# Changing a minibinder against a Bacteroides KOW domain-containing protein

The starting design is a 70-residue minibinder set against a KOW domain-containing protein from unclassified Bacteroides, possibly just one domain of it.

Target sequence: MDIKVNGKELHELTKEELFEANNEIKLAFEELKQKNMQRYNVGDRIRLVKGSEPSEGIIESIGSRTIVVNVSDNKMIVSPRMIEKIN

Starting design: SKALRNRLQKRLLMMFKNLIQDLVKQGYTKDEIHEVLKKEAEKAPFPLMITVAKDRVIVRDEAGSVTVPL

Structure prediction before any mutation:
């Protein structure tokens, strides 16, 4: 693999692998929809699941598949799988 | 398959890296970059985390991370 322009990395994939990739993408979209979005509200306190510091923040806005959180004055755009609510 | 998912996730990271580099080159402000990334992240098929910090942008997913200085 030497060039990524015009899908050259995808050139290494067989047609069967491309078909599997399409299916994996569809499953990922369904996973995001299922896991989401409706469990969170603006103002909720959350923790990042990776354990990085600082790890706690407040939800500022909620999109269709992503959430904007404020963590130590940094705005972060996260998928719901990357956070959990703090009770 | 796991290997194919990982390759696609790495490709997604590189797409974000190239996009952010282009936005910085074009003189977009930090807030403008945040809004563009918010919109693009809504389209992403894999879970990800984007940090827009004072001096850099970090994009991370299950396959790794990329960092672009501002």
């Amino acid at each position: 693999m030497d060039i990524k322009v015009n899908g050259k990395e995808l050139h290494e994939l067989t047609k069967e692998e491309l078909f599997e990739a399409n299916n994996e993408i569809k499953l990922a979209f369904e996973e995001l929809k299922q896991k989401n979005m409706q469990r969170y509200n603006v103002g909720d306190r959350i923790r990042l699941v990776k354990g990085s510091e600082p790890s706690e923040g407040i939800i500022e806005s909620i999109g269709s598949r992503t959430i904007v959180v404020n963590v130590s004055d940094n705005k972060m755009i996260v998928s719901p799988r990357m956070i959990e609510k703090i009770n | 398959s796991k290997a194919l998912r990982n390759r696609l996730q790495k490709r997604l990271l590189m797409m974000f890296k190239n996009l952010i580099q282009d936005l910085v080159k074009q003189g977009y402000t930090k807030d403008e970059i945040h809004e563009v990334l918010k919109k693009e992240a809504e389209k992403a098929p894999f879970p990800l985390m984007i940090t827009v910090a004072k001096d850099r942008v970090i994009v991370r997913d299950e396959a790794g991370s990329v960092t672009v200085p501002l």

The binder's first strand and the loop before it run alongside a target strand, with binder L48, I50 and V52 making backbone hydrogen bonds to target S79, I77 and K75. From helix 2, binder H34 and K38 rest on target V68, while binder E42 hydrogen-bonds to the target loop from S64 to T66. Helix 1 leans on target L10, L13, A21 and I25.

All structures here are computed models, and the binding outcomes are predictions drawn from them, not measurements. Each variant makes one change to the parent, the best design so far, and only an improvement is carried forward.

## R7I

Binder R7, in helix 1, has no steady contact with the target. Between the parent and the R7I variant, neither is predicted to be the better binder. Isoleucine finds no partner either, which probably explains why the charge is dispensable.

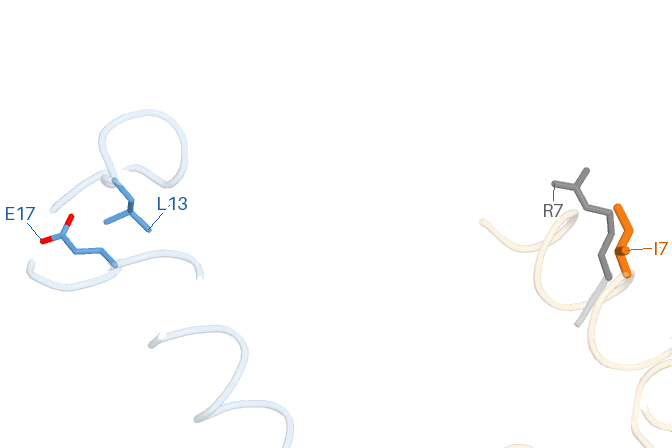
R7I near target L13 and E17, with the old side chain gray, the new one orange and target residues blue. The close-ups each come from a single predicted structure, whose polar contacts are dashed; the text counts only contacts that most of the models share.

## M49A

Binder M49, in strand 1, lies against target L48, M76, V78 and M82. Should M49A be adopted, the target is expected to be held equally tightly. Alanine only grazes this hydrophobic patch, and the pose shifts: binder I50 leaves target I77, while binder P47 meets target M82. The rearrangement may offset the lost packing.

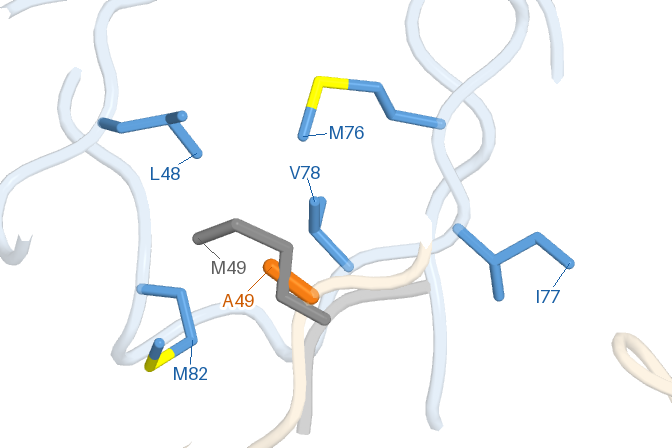
M49A with target L48, M76, I77, V78 and M82.

## R5Q

Binder R5, in helix 1, sits close to another positive charge, target R81. Modeled binding of the R5Q variant is on par with the parent's. Glutamine removes the like-charge pairing and makes no lasting contact, suggesting that any repulsion costs little.

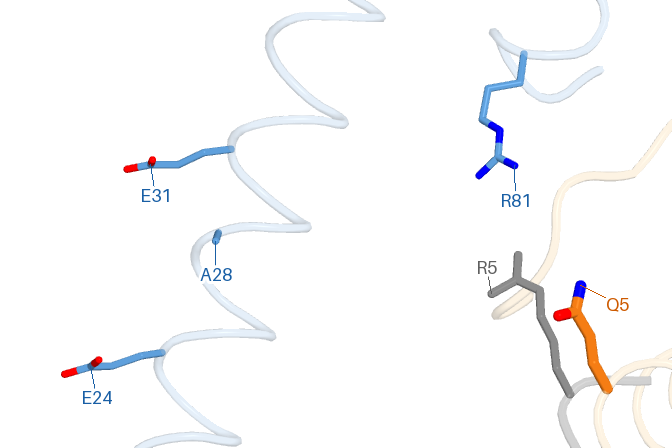
R5Q with target E24, A28, E31 and R81.

## L4R

Binder L4, also in helix 1, packs against target L13, E17 and A21. With L4R, the binder is expected to bind more tightly, and this variant becomes the parent. Arginine holds no steady contact, and binder E42 loses its packing on target G63, so the contacts do not explain the gain. Longer-range attraction to target E17 and E20 is one possibility.

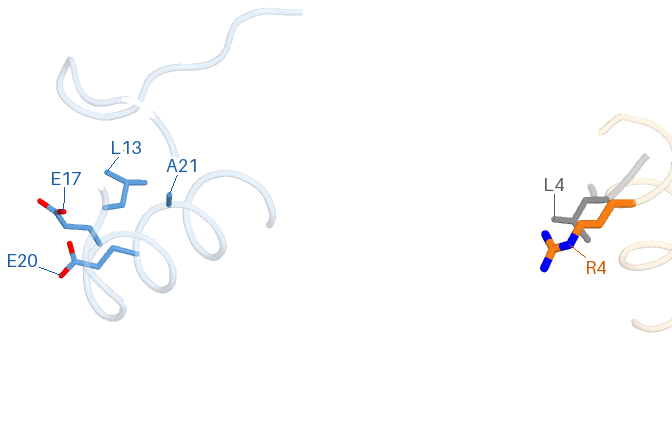
L4R with target L13, E17, E20 and A21.

## D61M

Binder D61 lies in strand 2, away from the target. For the D61M variant, predicted affinity rises, and the change joins L4R in the parent. Methionine does not reach the target either. Removing a negative charge might act through the binder's fold or overall charge, but no contact shows this.

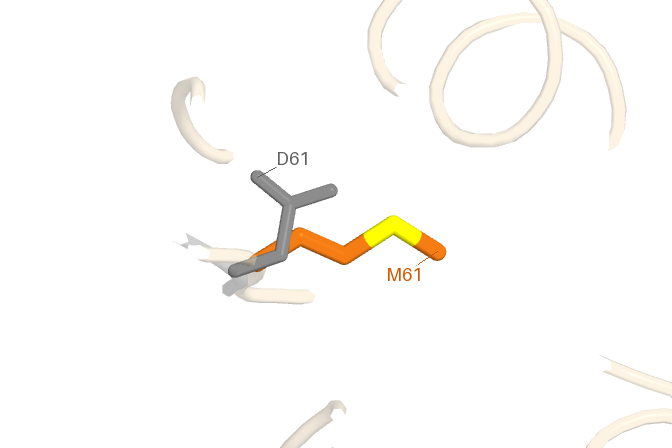
D61M, with no target residue close enough to draw.

## R60E

Neighboring binder R60 is likewise out of the target's reach. After R60E, computed binding appears unchanged. Glutamate is also clear of the interface, and the tolerated charge reversal argues against net charge alone explaining the earlier gains.

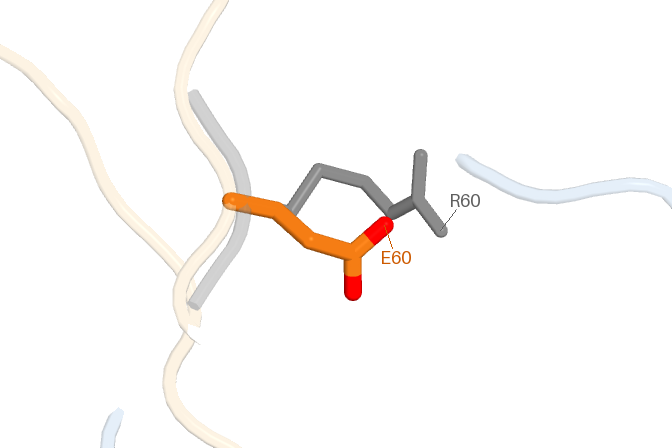
R60E, with no target residue near enough to show.

## A41L

Binder A41, in helix 2, just brushes target T66 and I77. Of the parent and the A41L variant, the parent is predicted to be the far better binder. The variant cannot be placed reliably on the target, so its contacts are unknown. Leucine probably needs more room than this spot offers.

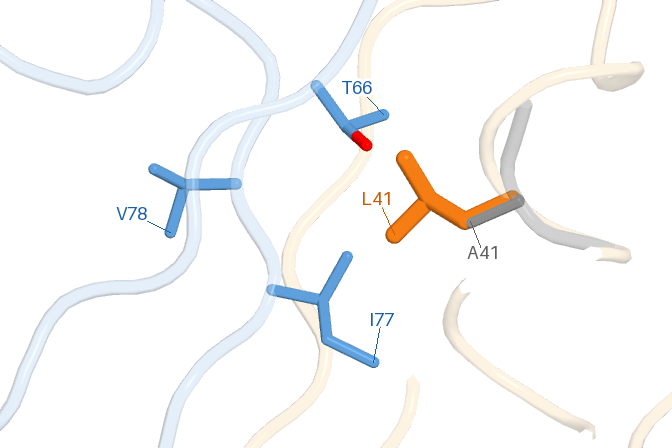
A41L laid onto the parent's pose, with target T66, I77 and V78.

## H34F

Binder H34, in helix 2, rests on target V68, K75 and I77. With H34F in place, the models have the target held more tightly, so the parent now carries L4R, D61M and H34F. Phenylalanine touches the same residues. A nonpolar side chain likely suits valine, isoleucine and the hydrocarbon stem of lysine better than polar histidine does.

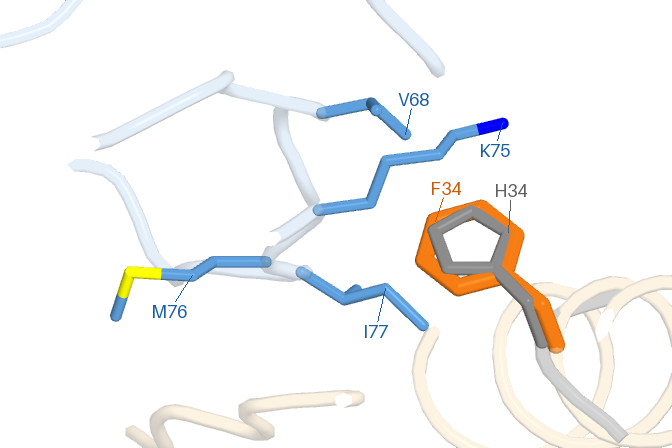
H34F with target V68, K75, M76 and I77.

## K38Y

One helical turn along, binder K38 lies across target V68 and I77. The K38Y variant's predicted binding matches the parent's. Tyrosine keeps both partners, though binder E42 stops packing against target S64. The ring seems simply to stand in for the carbon chain of lysine.

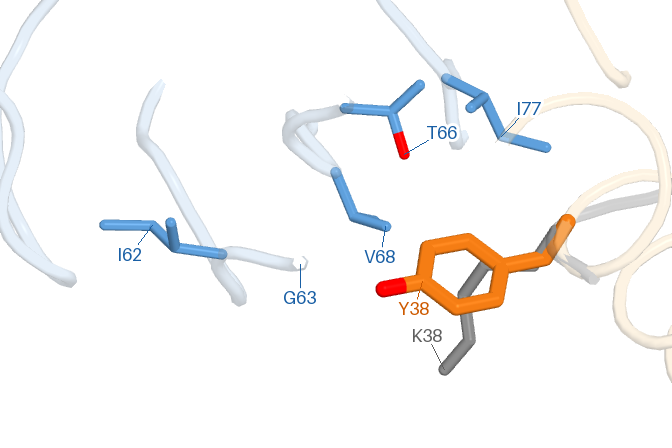
K38Y with target I62, G63, T66, V68 and I77.

## A41Q

This change returns to binder A41 and its light touch on target T66 and I77. With A41Q, the binder is expected to bind far less tightly. Glutamine hydrogen-bonds to target T66 and S79 and packs against I77, and binder P47 gains contact with target M82. However, binder E42 loses its hydrogen bonds to target S64 and its packing on G63. As with leucine, bulk is the likely problem: the new contacts may come at the price of unseating E42.

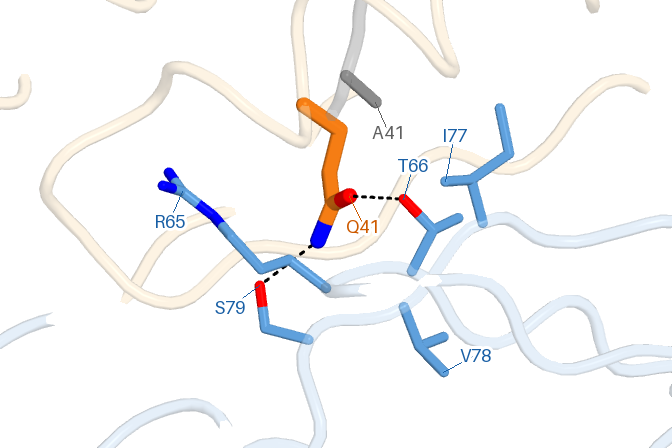
A41Q with target R65, T66, I77, V78 and S79.

## P47D

Binder P47, in the loop before strand 1, leans on target R81. For the P47D variant, computed affinity stays level. Aspartate forms a salt bridge with R81 and packs against both it and target S79. The cost of stripping water from the charges, or of losing proline's rigidity, may cancel the benefit.

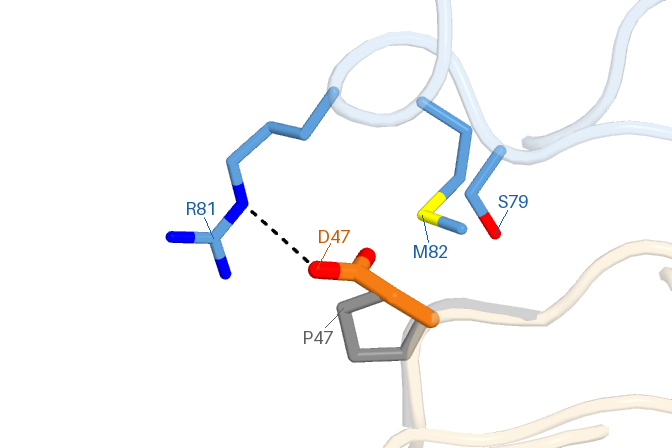
P47D with target S79, R81 and M82.

## T67E

Binder T67, in strand 3, lies outside the interface. Predicted binding after T67E looks much the same. Glutamate gains no target partner, so its charge presumably has little to act on.

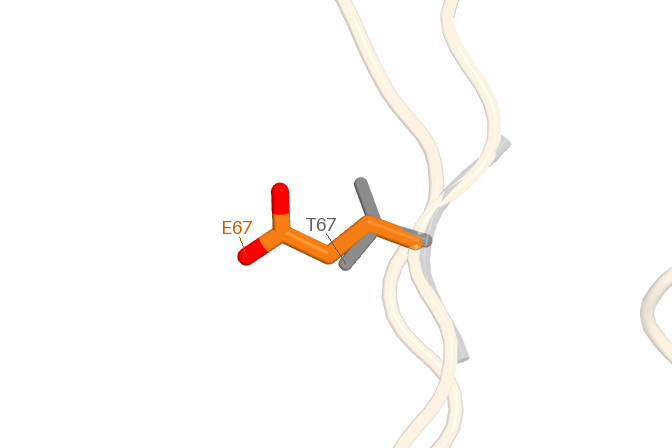
T67E, with no target residue within drawing range.

## F34I

Binder F34, introduced earlier, covers target V68, K75 and I77. Neither the parent nor the F34I variant comes out as the better binder in the models, so phenylalanine stays. Isoleucine retains only the K75 contact. Taken with H34F, this suggests that nonpolar character matters more here than a ring or the extent of packing.

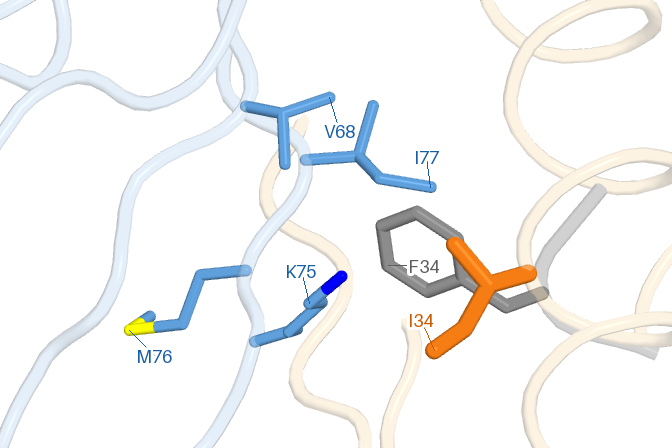
F34I with target V68, K75, M76 and I77.

## V52I

Binder V52, in strand 1, pairs its backbone with that of target K75. If V52I is adopted, the predicted hold on the target is equally tight. Isoleucine keeps the hydrogen bond, as seems reasonable for a similar, strand-favoring residue at a position that binds through its main chain.

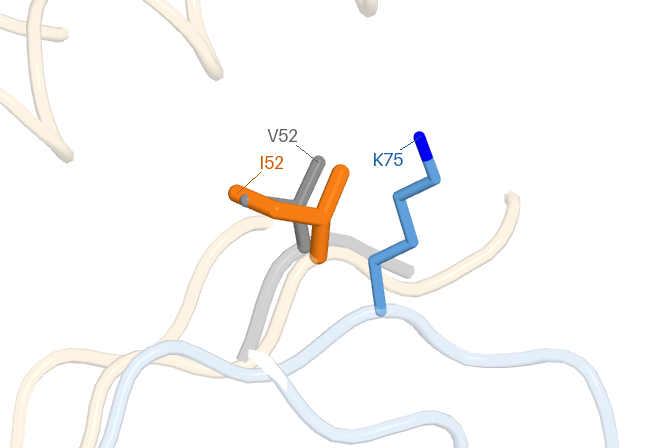
V52I with target K75.

## L12S

Binder L12, in helix 1, makes no lasting target contact. The L12S variant is modeled as binding about as well as the parent. Serine also stays off the target, and the binder apparently copes with a small polar residue here.

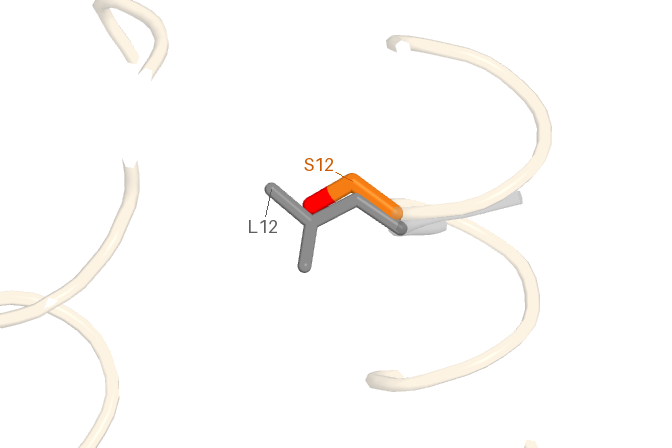
L12S, with no target residue close enough to appear.

## F46L

Binder F46, in the loop before strand 1, only skims target S79. With F46L, the binder is expected to bind just as tightly. Leucine makes the same glancing contact, so the aromatic ring probably adds little.

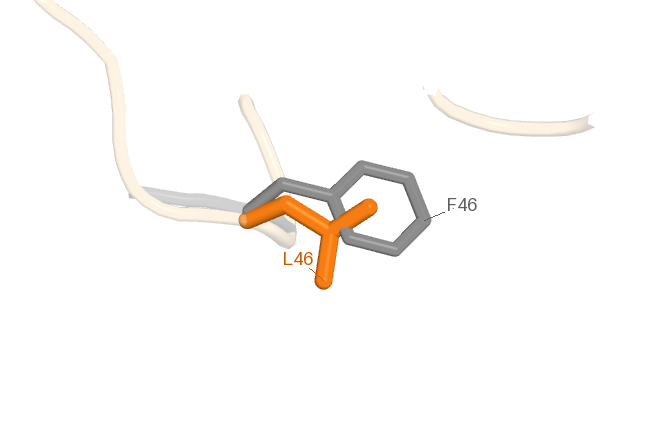
F46L, with no target residue near enough to draw.

## L37Y

Binder L37, in helix 2, lightly touches target I77. For the L37Y variant, predicted affinity falls sharply. Tyrosine's contact with I77 is similarly faint, so the contacts leave the loss unexplained. Its larger, hydroxyl-bearing ring may disturb how helix 2 sits within the binder.

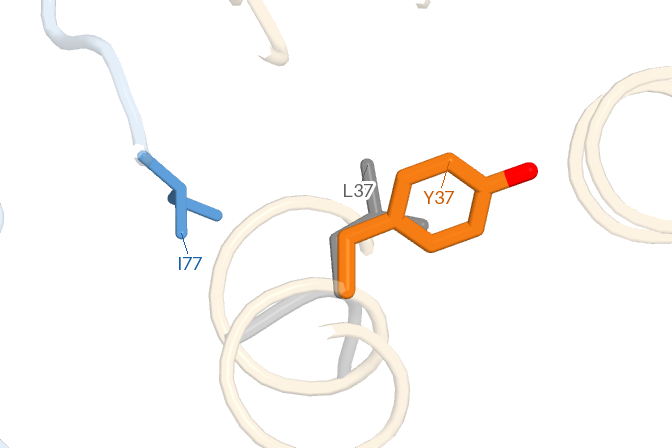
L37Y with target I77.

## M49R

In the current parent, binder M49 rests on target M76, V78 and M82. After M49R, computed binding appears reduced. Arginine keeps M76 and V78 and reaches target L48, but loses M82. Since alanine is tolerated here in the starting design, the likelier cause is a bulky charged group on a hydrophobic patch, more than the absence of methionine.

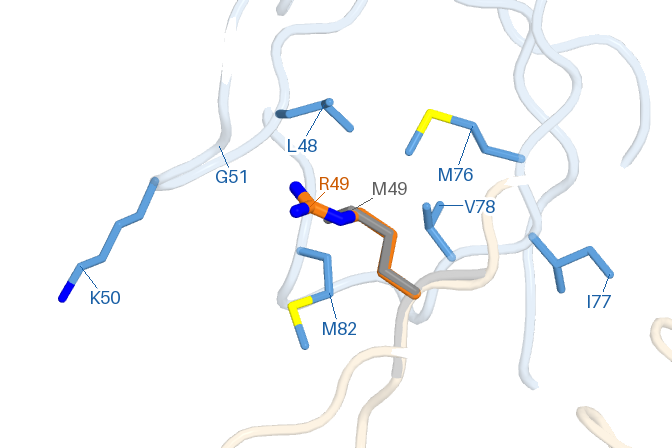
M49R with target L48, K50, G51, M76, I77, V78 and M82.

## K38E

Binder K38 still spans target V68 and I77 from helix 2. Between the parent and the K38E variant, the predictions favor neither. Glutamate keeps V68 but loses I77, while binder F34 picks up target M76. With lysine, tyrosine and glutamate all comparable, charge seems unimportant here.

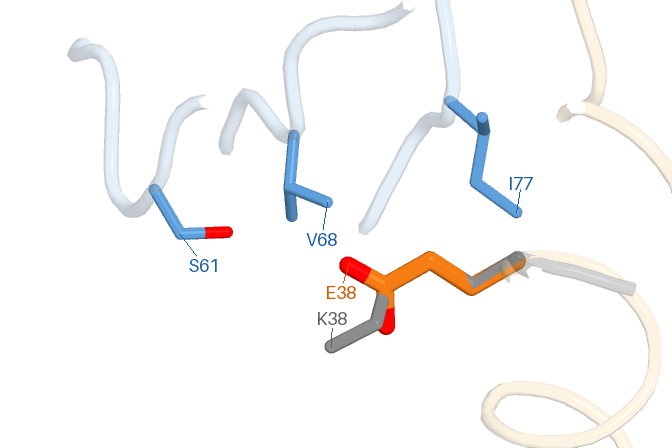
K38E with target S61, V68 and I77.

## The final design: L4R, H34F and D61M

The best design carries these three changes and is predicted to bind far better than the starting design.

Final sequence: SKARRNRLQKRLLMMFKNLIQDLVKQGYTKDEIFEVLKKEAEKAPFPLMITVAKDRVIVRMEAGSVTVPL

Its interface is modeled with confidence and is built from helix 2, strand 1 and the loop between them. Helix 1 no longer makes steady target contacts.

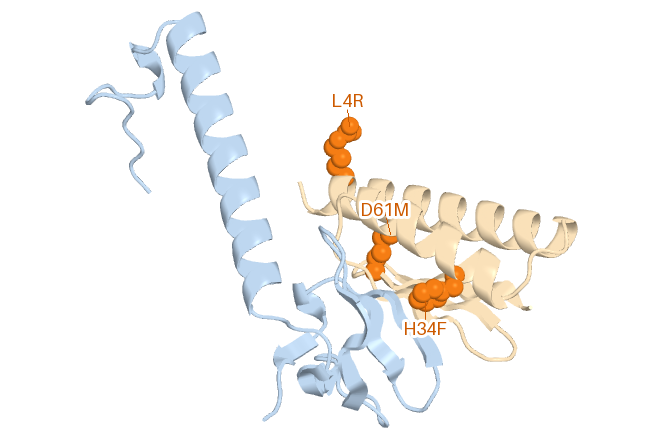
The whole final complex, with the target pale blue, the binder pale orange and the side chains changed by L4R, H34F and D61M as orange spheres.

## What this target wants from a binder

The predictions favor a binder that pairs with the target's strand, using the backbone of binder positions 48, 50 and 52 against target S79, I77 and K75. Binder I50 and T51 add packing on target I77 and M76, and binder E42 hydrogen-bonds to the target's S64 to T66 loop. These three side chains look worth keeping, although no variant tests them directly.

On binder helix 2, the models prefer a nonpolar residue at position 34, either phenylalanine or isoleucine, along with leucine at 37 and a small alanine at 41. They accept varied chemistry at binder 38, proline or aspartate at 47, and methionine or alanine at 49. They also favor arginine at binder 4 and methionine at 61, for reasons the contacts do not reveal.

The changes to avoid, by these predictions, are larger side chains at binder 41, tyrosine at 37 and arginine at 49, which faces the target's hydrophobic patch. An added hydrogen bond or salt bridge does not by itself promise better predicted binding, so weigh each new contact against what it may displace.